# Design review: a nanobody against thioredoxin

The nanobody covered the surface of thioredoxin around its active-site cysteines, where a tryptophan-bearing loop runs into a helix and neighbouring loops present both hydrophobic and charged side chains.

Target sequence: MGKYLNATDQNFKSEILDSDKVALVDFWAAWCGPCVMLGPTIEELAADYEGKAVIAKVNVDENPNTAAQYGIRSIPTMLIFKNGEVVDQMVGAMPKNMIAEKIDAQLA

Starting nanobody: QLQLVESGGGLVQAGGSMRLSCAASGTIINYLMGWHRQAPGKQRELVAKIFGSSAYYDDSVKGRFTISRDNTKNTVYLQMNSLKVEDTAVYYCAAAPEGILEFDYWGQGTQVTVSS

Predicted complex (target, then binder):
């Protein structure tokens, strides 16, 4: 089982924005069924991309400042960060291979 | 077109209790349900929200208010205990489809007045 980063209002800058790695960030909440169902996919991606990309989750109920900063209006939403900037967005749950393609597109 | 109708508001003395009800025109099982309030001269603010059995409370009401739902009656409740004058407001029931963070459906509101 892969271990994703638990990103928070307190560590988001240092772990995501200041990272020299591409980062995938999954915005979720425990009450959101599709978010919970996406969880195993995020864990697999964390294992697959260990050392290659940061795979992280942000709980929007516990971390409202980060969610607000990026205008998150619905969940699940995934953002891809590169060099501190949002470079891609996925709204809604997606198959693992589609998420992986978008991460791979940013790895150069 | 989900319609929401609040009831149960009124005048209550500080330290007292009151229970609000919100009747929905259809099934609420796949909705995030919430209570908001608006005090005179203030912006509307979230009080509590619930999906399934998972509830969230604003810090100002935590430990005093309890949100609950009865999916068979399509009804959401707000039990308000240890009421304070500061809880005086119009209380609104609200709903959003699962996964949507902004509430799309709103009731007309019910007045709660807490007297000292």
């Amino acid at each position: 089982m892969g271990k994703y980063l638990n990103a928070t209002d307190q560590n988001f800058k240092s772990e995501i924005l200041d990272s020299d790695k591409v980062a995938l960030v999954d915005f979720w909440a425990a009450w959101c069924g599709p978010c919970v169902m996406l969880g195993p996919t995020i864990e697999e991606l964390a294992a697959d991309y260990e050392g290659k990309a940061v795979i992280a989750k942000v709980n929007v109920d516990e971390n409202p400042n980060t969610a607000a900063q990026y205008g998150i209006r619905s969940i699940p939403t995934m953002l891809i960060f590169k060099n501190g900037e949002v470079v891609d967005q996925m709204v809604g749950a997606m198959p693992k291979n589609m998420i992986a393609e978008k991460i791979d597109a940013q790895l150069a | 077109q989900l319609q929401l109708v609040e009831s149960g508001g009124g005048l209550v003395q500080a330290g007292g209790s009151m229970r609000l009800s919100c009747a929905a025109s259809g099934t609420i099982i796949n909705y995030l349900m919430g209570w908001h309030r608006q005090a005179p001269g203030k912006q509307r603010e979230l009080v509590a929200k619930i999906f399934g059995s998972s509830a969230y409370y604003d810090d100002s009401v935590k430990g005093r208010f309890t949100i609950s739902r009865d999916n068979t009656k399509n009804t959401v409740y707000l039990q308000m205990n240890s009421l304070k004058v500061e809880d005086t407001a119009v209380y609104y029931c609200a709903a959003a489809p699962e996964g949507i963070l902004e509430f799309d459906y709103w009731g007309q509101g019910t007045q709660v007045t807490v007297s000292s």

Every structure here was modelled, and every binding outcome is a prediction from those models, not a measurement. Residues are numbered sequentially along each chain, not by an antibody scheme.

At the start, binder L32 in CDR1 and F51 in CDR2 lay against target W31, while binder K49 formed a salt bridge with target D61. In CDR3, E98, G99 and L101 met the helix and adjacent loops, and E102 paired with target R73. Each mutant was made from the incumbent, the best nanobody so far, and compared with it.

## E98Q and G99K

The E98Q and G99K substitutions reduced predicted affinity for the target. Binder E98 had hydrogen-bonded to the backbone of target G33 and rested against P34, while binder G99 shared a backbone hydrogen bond with target I75. The mutant could not be placed reliably, so the effects of altered charge and added bulk remained unresolved.

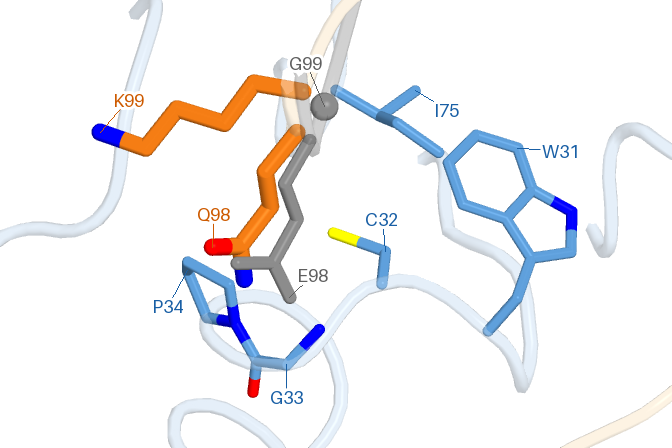
E98Q and G99K near target G33, P34 and I75, with old side chains in gray, new ones in orange and target residues in blue. In every panel, a dashed line is a polar contact in that particular model; the text follows the consensus of the predictions, so the two can differ.

## L32F and F51V

The modelled effect of L32F and F51V was weaker target engagement than the incumbent's. Both original side chains had leaned on target W31. Enlarging one while shrinking the other may have spoiled the fit around its indole ring, but no dependable structure emerged to show this.

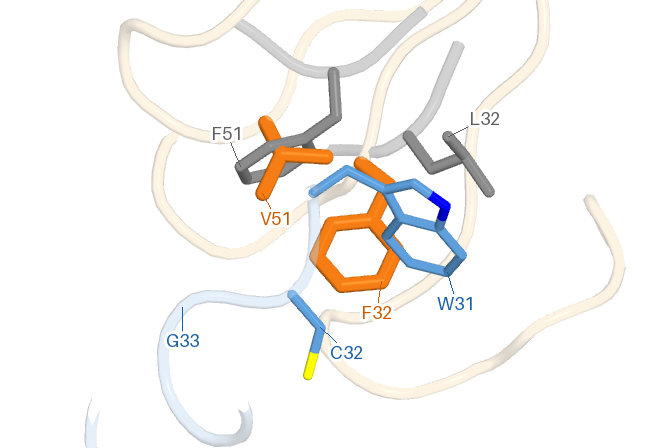
L32F and F51V beside target W31, C32 and G33.

## Y56W and L101Y

The verdict on Y56W and L101Y was reduced predicted binding. Binder Y56, in CDR2, had only grazed target D61, whereas binder L101 nestled among target W31, I72, R73, S74 and I75 and made a backbone hydrogen bond with R73. Tyrosine may have fitted that site poorly, though the pose was uncertain and both mutations added bulk.

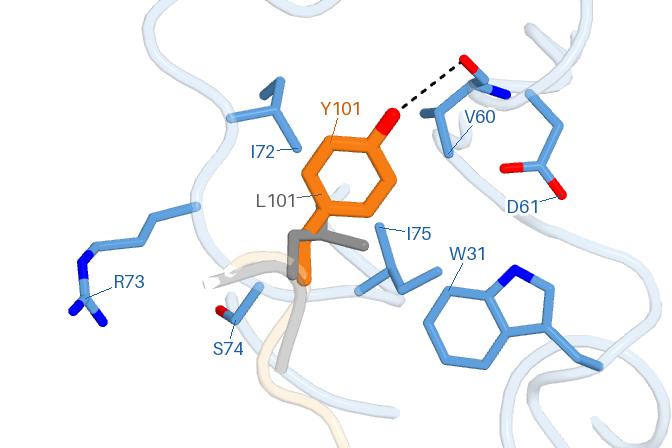
L101Y among target W31, V60, I72, R73 and I75.

## S53A and S54N

With S53A and S54N in place, predicted binding rose. In CDR2, position 53 had no lasting target contact as either serine or alanine, but N54 settled against target W31, which S54 had only brushed. The longer amide side chain plausibly offered the ring more surface, although neither mutation was tested alone. This mutant became the incumbent.

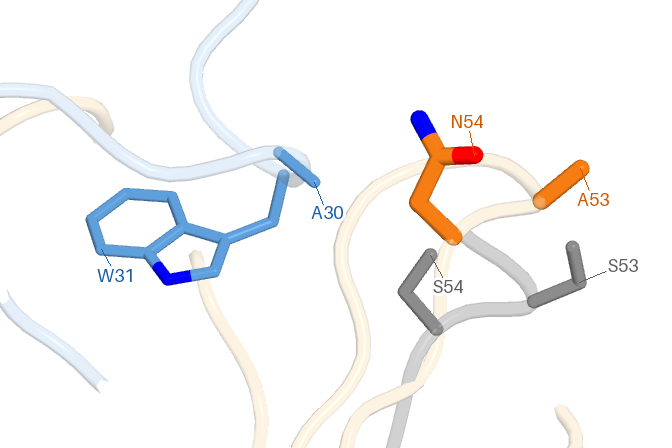
S53A and S54N beside target A30 and W31.

## Y56R and L101R

The Y56R and L101R substitutions sharply reduced predicted affinity. In the incumbent, binder Y56 rested on target D61, and the contacts of binder L101 included target W31, V60, I72 and I75. Placing a charge among those nonpolar residues was probably costly, but neither arginine could be located with confidence.

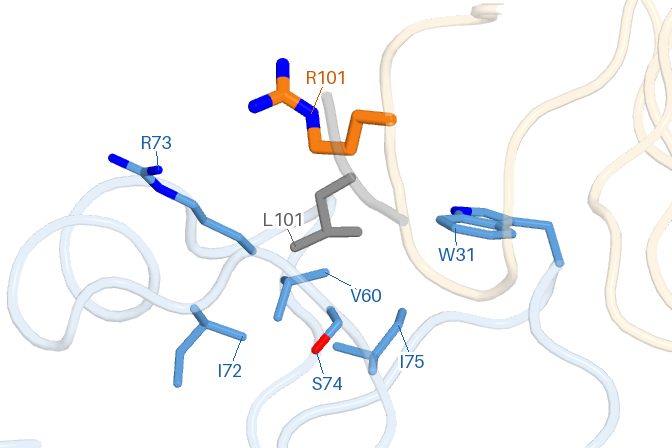
L101R among target W31, V60, I72, R73 and I75.

## A96S and G99Y

The computed effect of A96S and G99Y was reduced target engagement. In CDR3, A96 had made no stable contact, while G99 held the backbone bond to target I75. That made the glycine replacement the likelier cause, although the mutant gave no trustworthy pose to check.

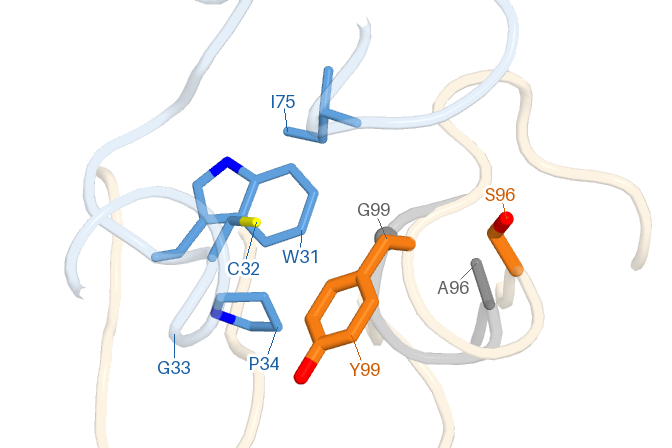
A96S and G99Y with target W31, C32, P34 and I75.

## G99D and L101W

For G99D and L101W, the verdict was much weaker predicted binding. Both binder positions had bonded to the target backbone, at I75 and R73 respectively. A carboxylate and a bulky indole may have been hard to accommodate where the chains ran so close, but the new contacts were undetermined.

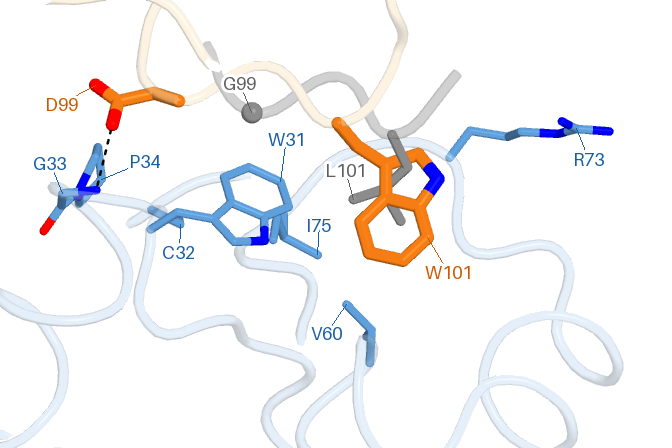
G99D and L101W near target W31, P34, V60, R73 and I75.

## A55T and E98R

With A55T and E98R in place, predicted binding fell steeply. Binder A55, in CDR2, had no persistent contact, and binder E98 lay against target P34. Charge reversal or a branched residue in CDR2 could have been responsible; the old contacts did not explain so large a loss, and the new ones were uncertain.

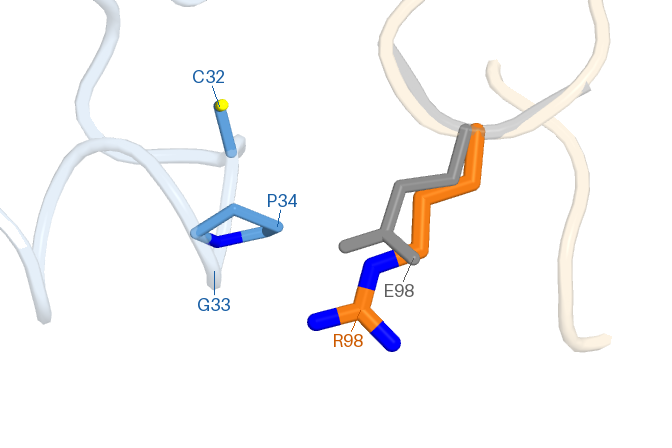
E98R beside target C32, G33 and P34.

## Y56H

The Y56H substitution was about neutral for predicted affinity. Histidine lay against target D61 just as tyrosine had, suggesting that either ring could supply this contact. The incumbent kept Y56.

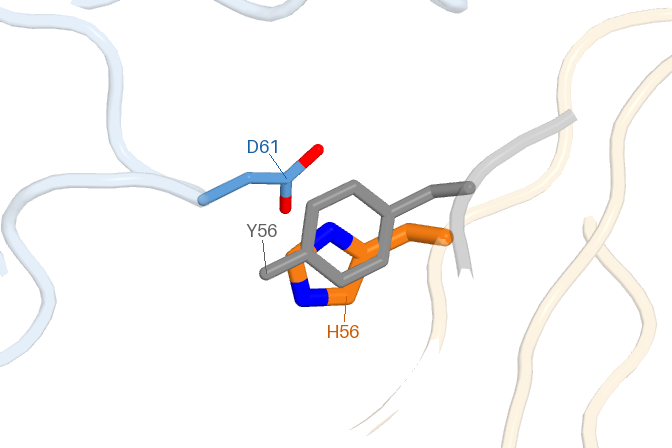
Y56H beside target D61.

## E98L and G99V

The modelled effect of E98L and G99V was a large drop in target engagement. The original residues had supplied the contact with target P34 and the backbone bond to target I75. Valine allows fewer backbone conformations than glycine and may have strained CDR3, but no reliable pose was obtained, and the leucine could also have contributed.

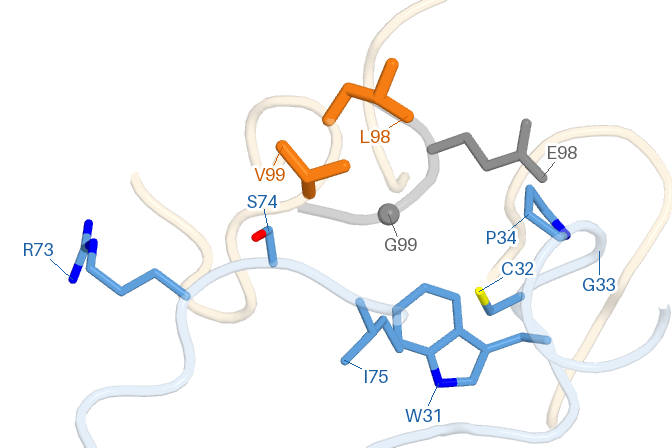
E98L and G99V near target W31, G33, P34 and I75.

## F51G

The verdict on F51G was greatly improved predicted binding. Binder F51 had pressed against target W31, which the glycine scarcely reached. Meanwhile, binder N54 left W31 to lie against target A30 and hydrogen-bond to its backbone. Removing the ring, or gaining glycine's flexibility, apparently let CDR2 sit more favorably. F51G joined S53A and S54N in the incumbent.

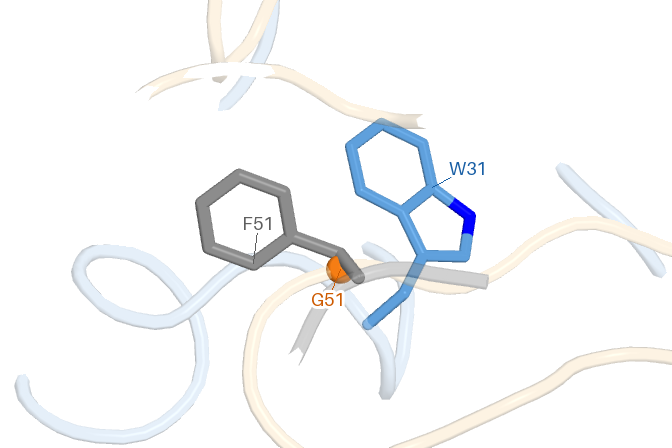
F51G beside target W31.

## N54F and G99A

With N54F and G99A in place, computed binding fell sharply, and the complex was poorly defined. Phenylalanine lacks the amide with which binder N54 had bonded to the backbone of target A30. Alanine added a methyl group where binder G99 bonded to target I75. Either change could have driven the loss.

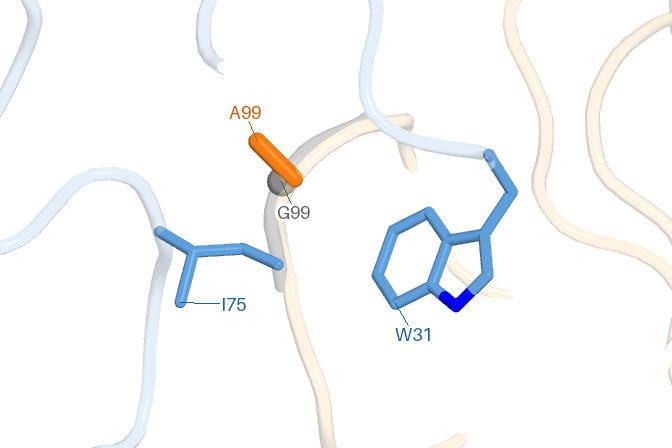
G99A near target W31 and I75.

## G51A and Y56F

The G51A and Y56F substitutions greatly reduced predicted affinity. Binder G51 had skimmed target W31, and binder Y56 had rested on target D61. Alanine may have disfavored a loop shape open to glycine, or the tyrosine hydroxyl may have mattered. With no secure pose, the contacts left the size of the drop unexplained.

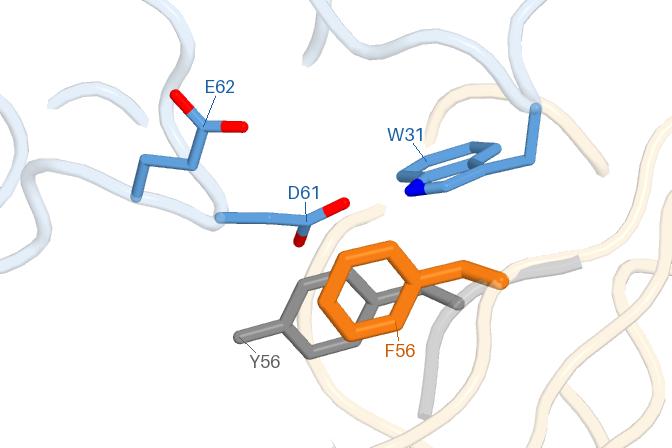
Y56F with target W31, D61 and E62.

## K49N and G99Y

The predicted effect of K49N and G99Y was weaker target engagement. Binder N49 still touched target W31, but a hydrogen bond replaced the salt bridge to target D61. Binder Y99 kept the backbone bond to target I75 and added contacts with target C32 and P34.

Elsewhere, binder L46 reached target D61, binder Y56 reached target E62, and binder N54 gave up its hold on target A30 to return to W31. The added packing seemingly did not repay the lost salt bridge and A30 bond, although the two mutations were not separated.

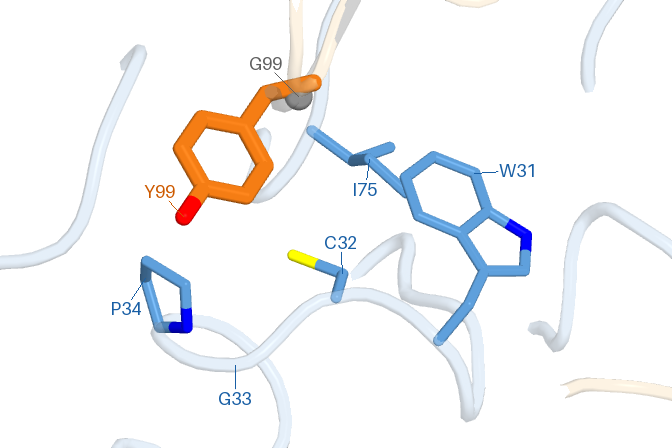
G99Y near target W31, C32, P34 and I75.

## Y56N and L101Y

For Y56N and L101Y, the verdict was far poorer predicted binding. The mutant lost the ring beside target D61 and the leucine among target W31, V60, I72 and I75, and it had no well-defined placement. This repeat loss with L101Y suggested a poor fit for tyrosine, but binder position 56 had changed both times.

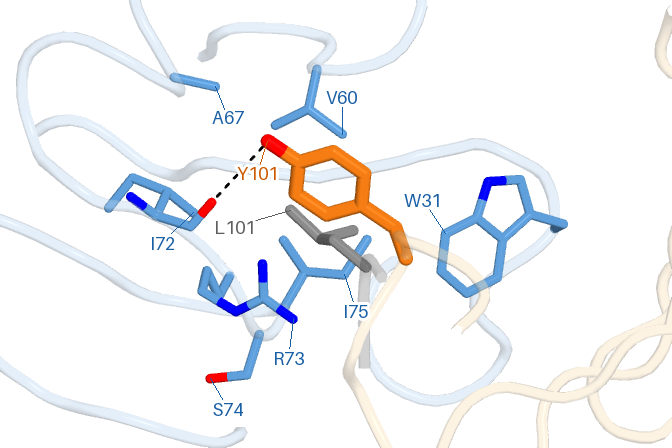
L101Y among target W31, V60, A67, I72 and I75.

## L101E

With L101E in place, predicted binding dropped steeply. Although the mutant's pose was unreliable, this single mutation isolated the importance of binder L101. Glutamate probably paid heavily to shed water among target W31, V60, I72 and I75, even with target R73 nearby.

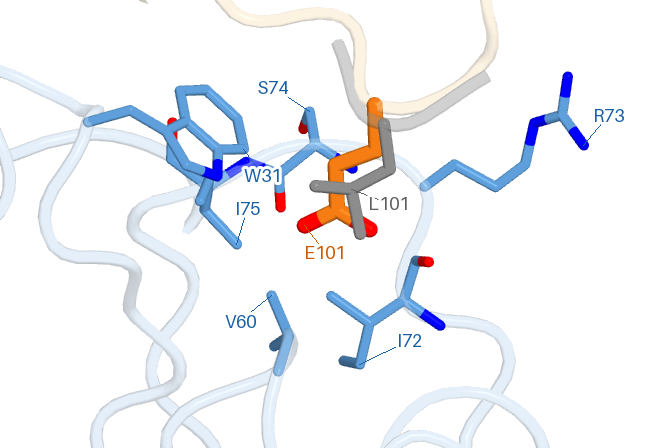
L101E, overlaid on the incumbent's pose, with target W31, V60, I72, R73 and I75.

## G52S and I100M

The G52S and I100M substitutions enhanced predicted affinity. Binder G52 had only brushed target W31, whereas S52 made a backbone-to-backbone hydrogen bond with it and also bonded to the backbone of target G33. Binder A53 gained packing and a backbone bond with target W31, and binder N54 added a backbone bond with target A30.

In CDR3, M100 touched target W31, R73 and S74 as lightly as I100 had. The contacts thus pointed to the serine, without excluding a contribution from methionine. Both mutations were kept.

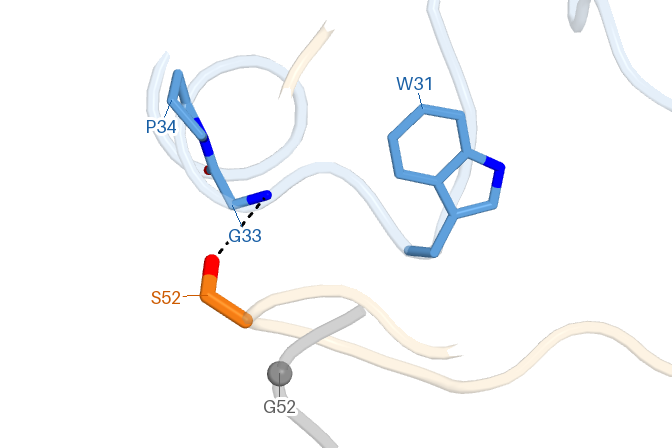
G52S beside target W31, G33 and P34.

## The final design: F51G, G52S, S53A, S54N and I100M

The best design overall carried these five mutations. It had a confidently modelled interface and was predicted to bind far better than the starting nanobody.

Final sequence: QLQLVESGGGLVQAGGSMRLSCAASGTIINYLMGWHRQAPGKQRELVAKIGSANAYYDDSVKGRFTISRDNTKNTVYLQMNSLKVEDTAVYYCAAAPEGMLEFDYWGQGTQVTVSS

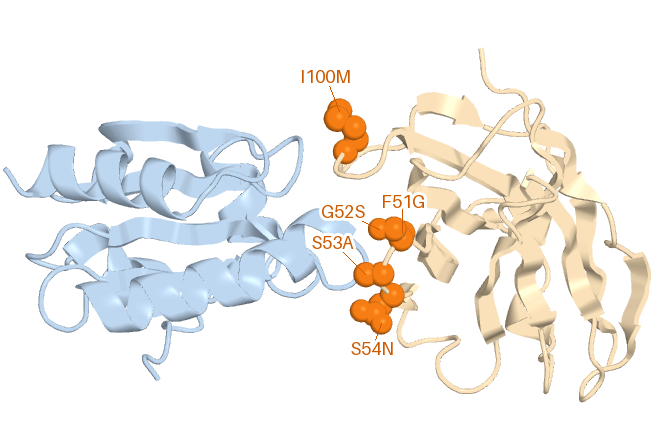
The final complex, with thioredoxin in pale blue, the nanobody in pale orange and side chains that differ from the start as orange spheres.

## What the predictions favored

The predictions favored a binder that surrounded target W31 and hydrogen-bonded to the nearby backbone. In CDR2, this meant glycine at 51 followed by compact S52, A53 and N54, which engaged target A30, W31 and G33. Binder L32 and K49 flanked the tryptophan, with the lysine's positive charge meeting target D61. Tyrosine and histidine served comparably at binder position 56.

In CDR3, the models preferred leucine at 101 for the hydrophobic patch, glycine at 99 opposite target I75, and glutamate at 98 beside target G33. They argued most directly against a negative charge at 101. Mutants with arginine or aromatic residues there, or with any tested replacement at 98 or 99, also fared worse, though always alongside a second mutation. Extra packing alone did not ensure better predicted binding, and the bulky phenylalanine at binder position 51 was better left out.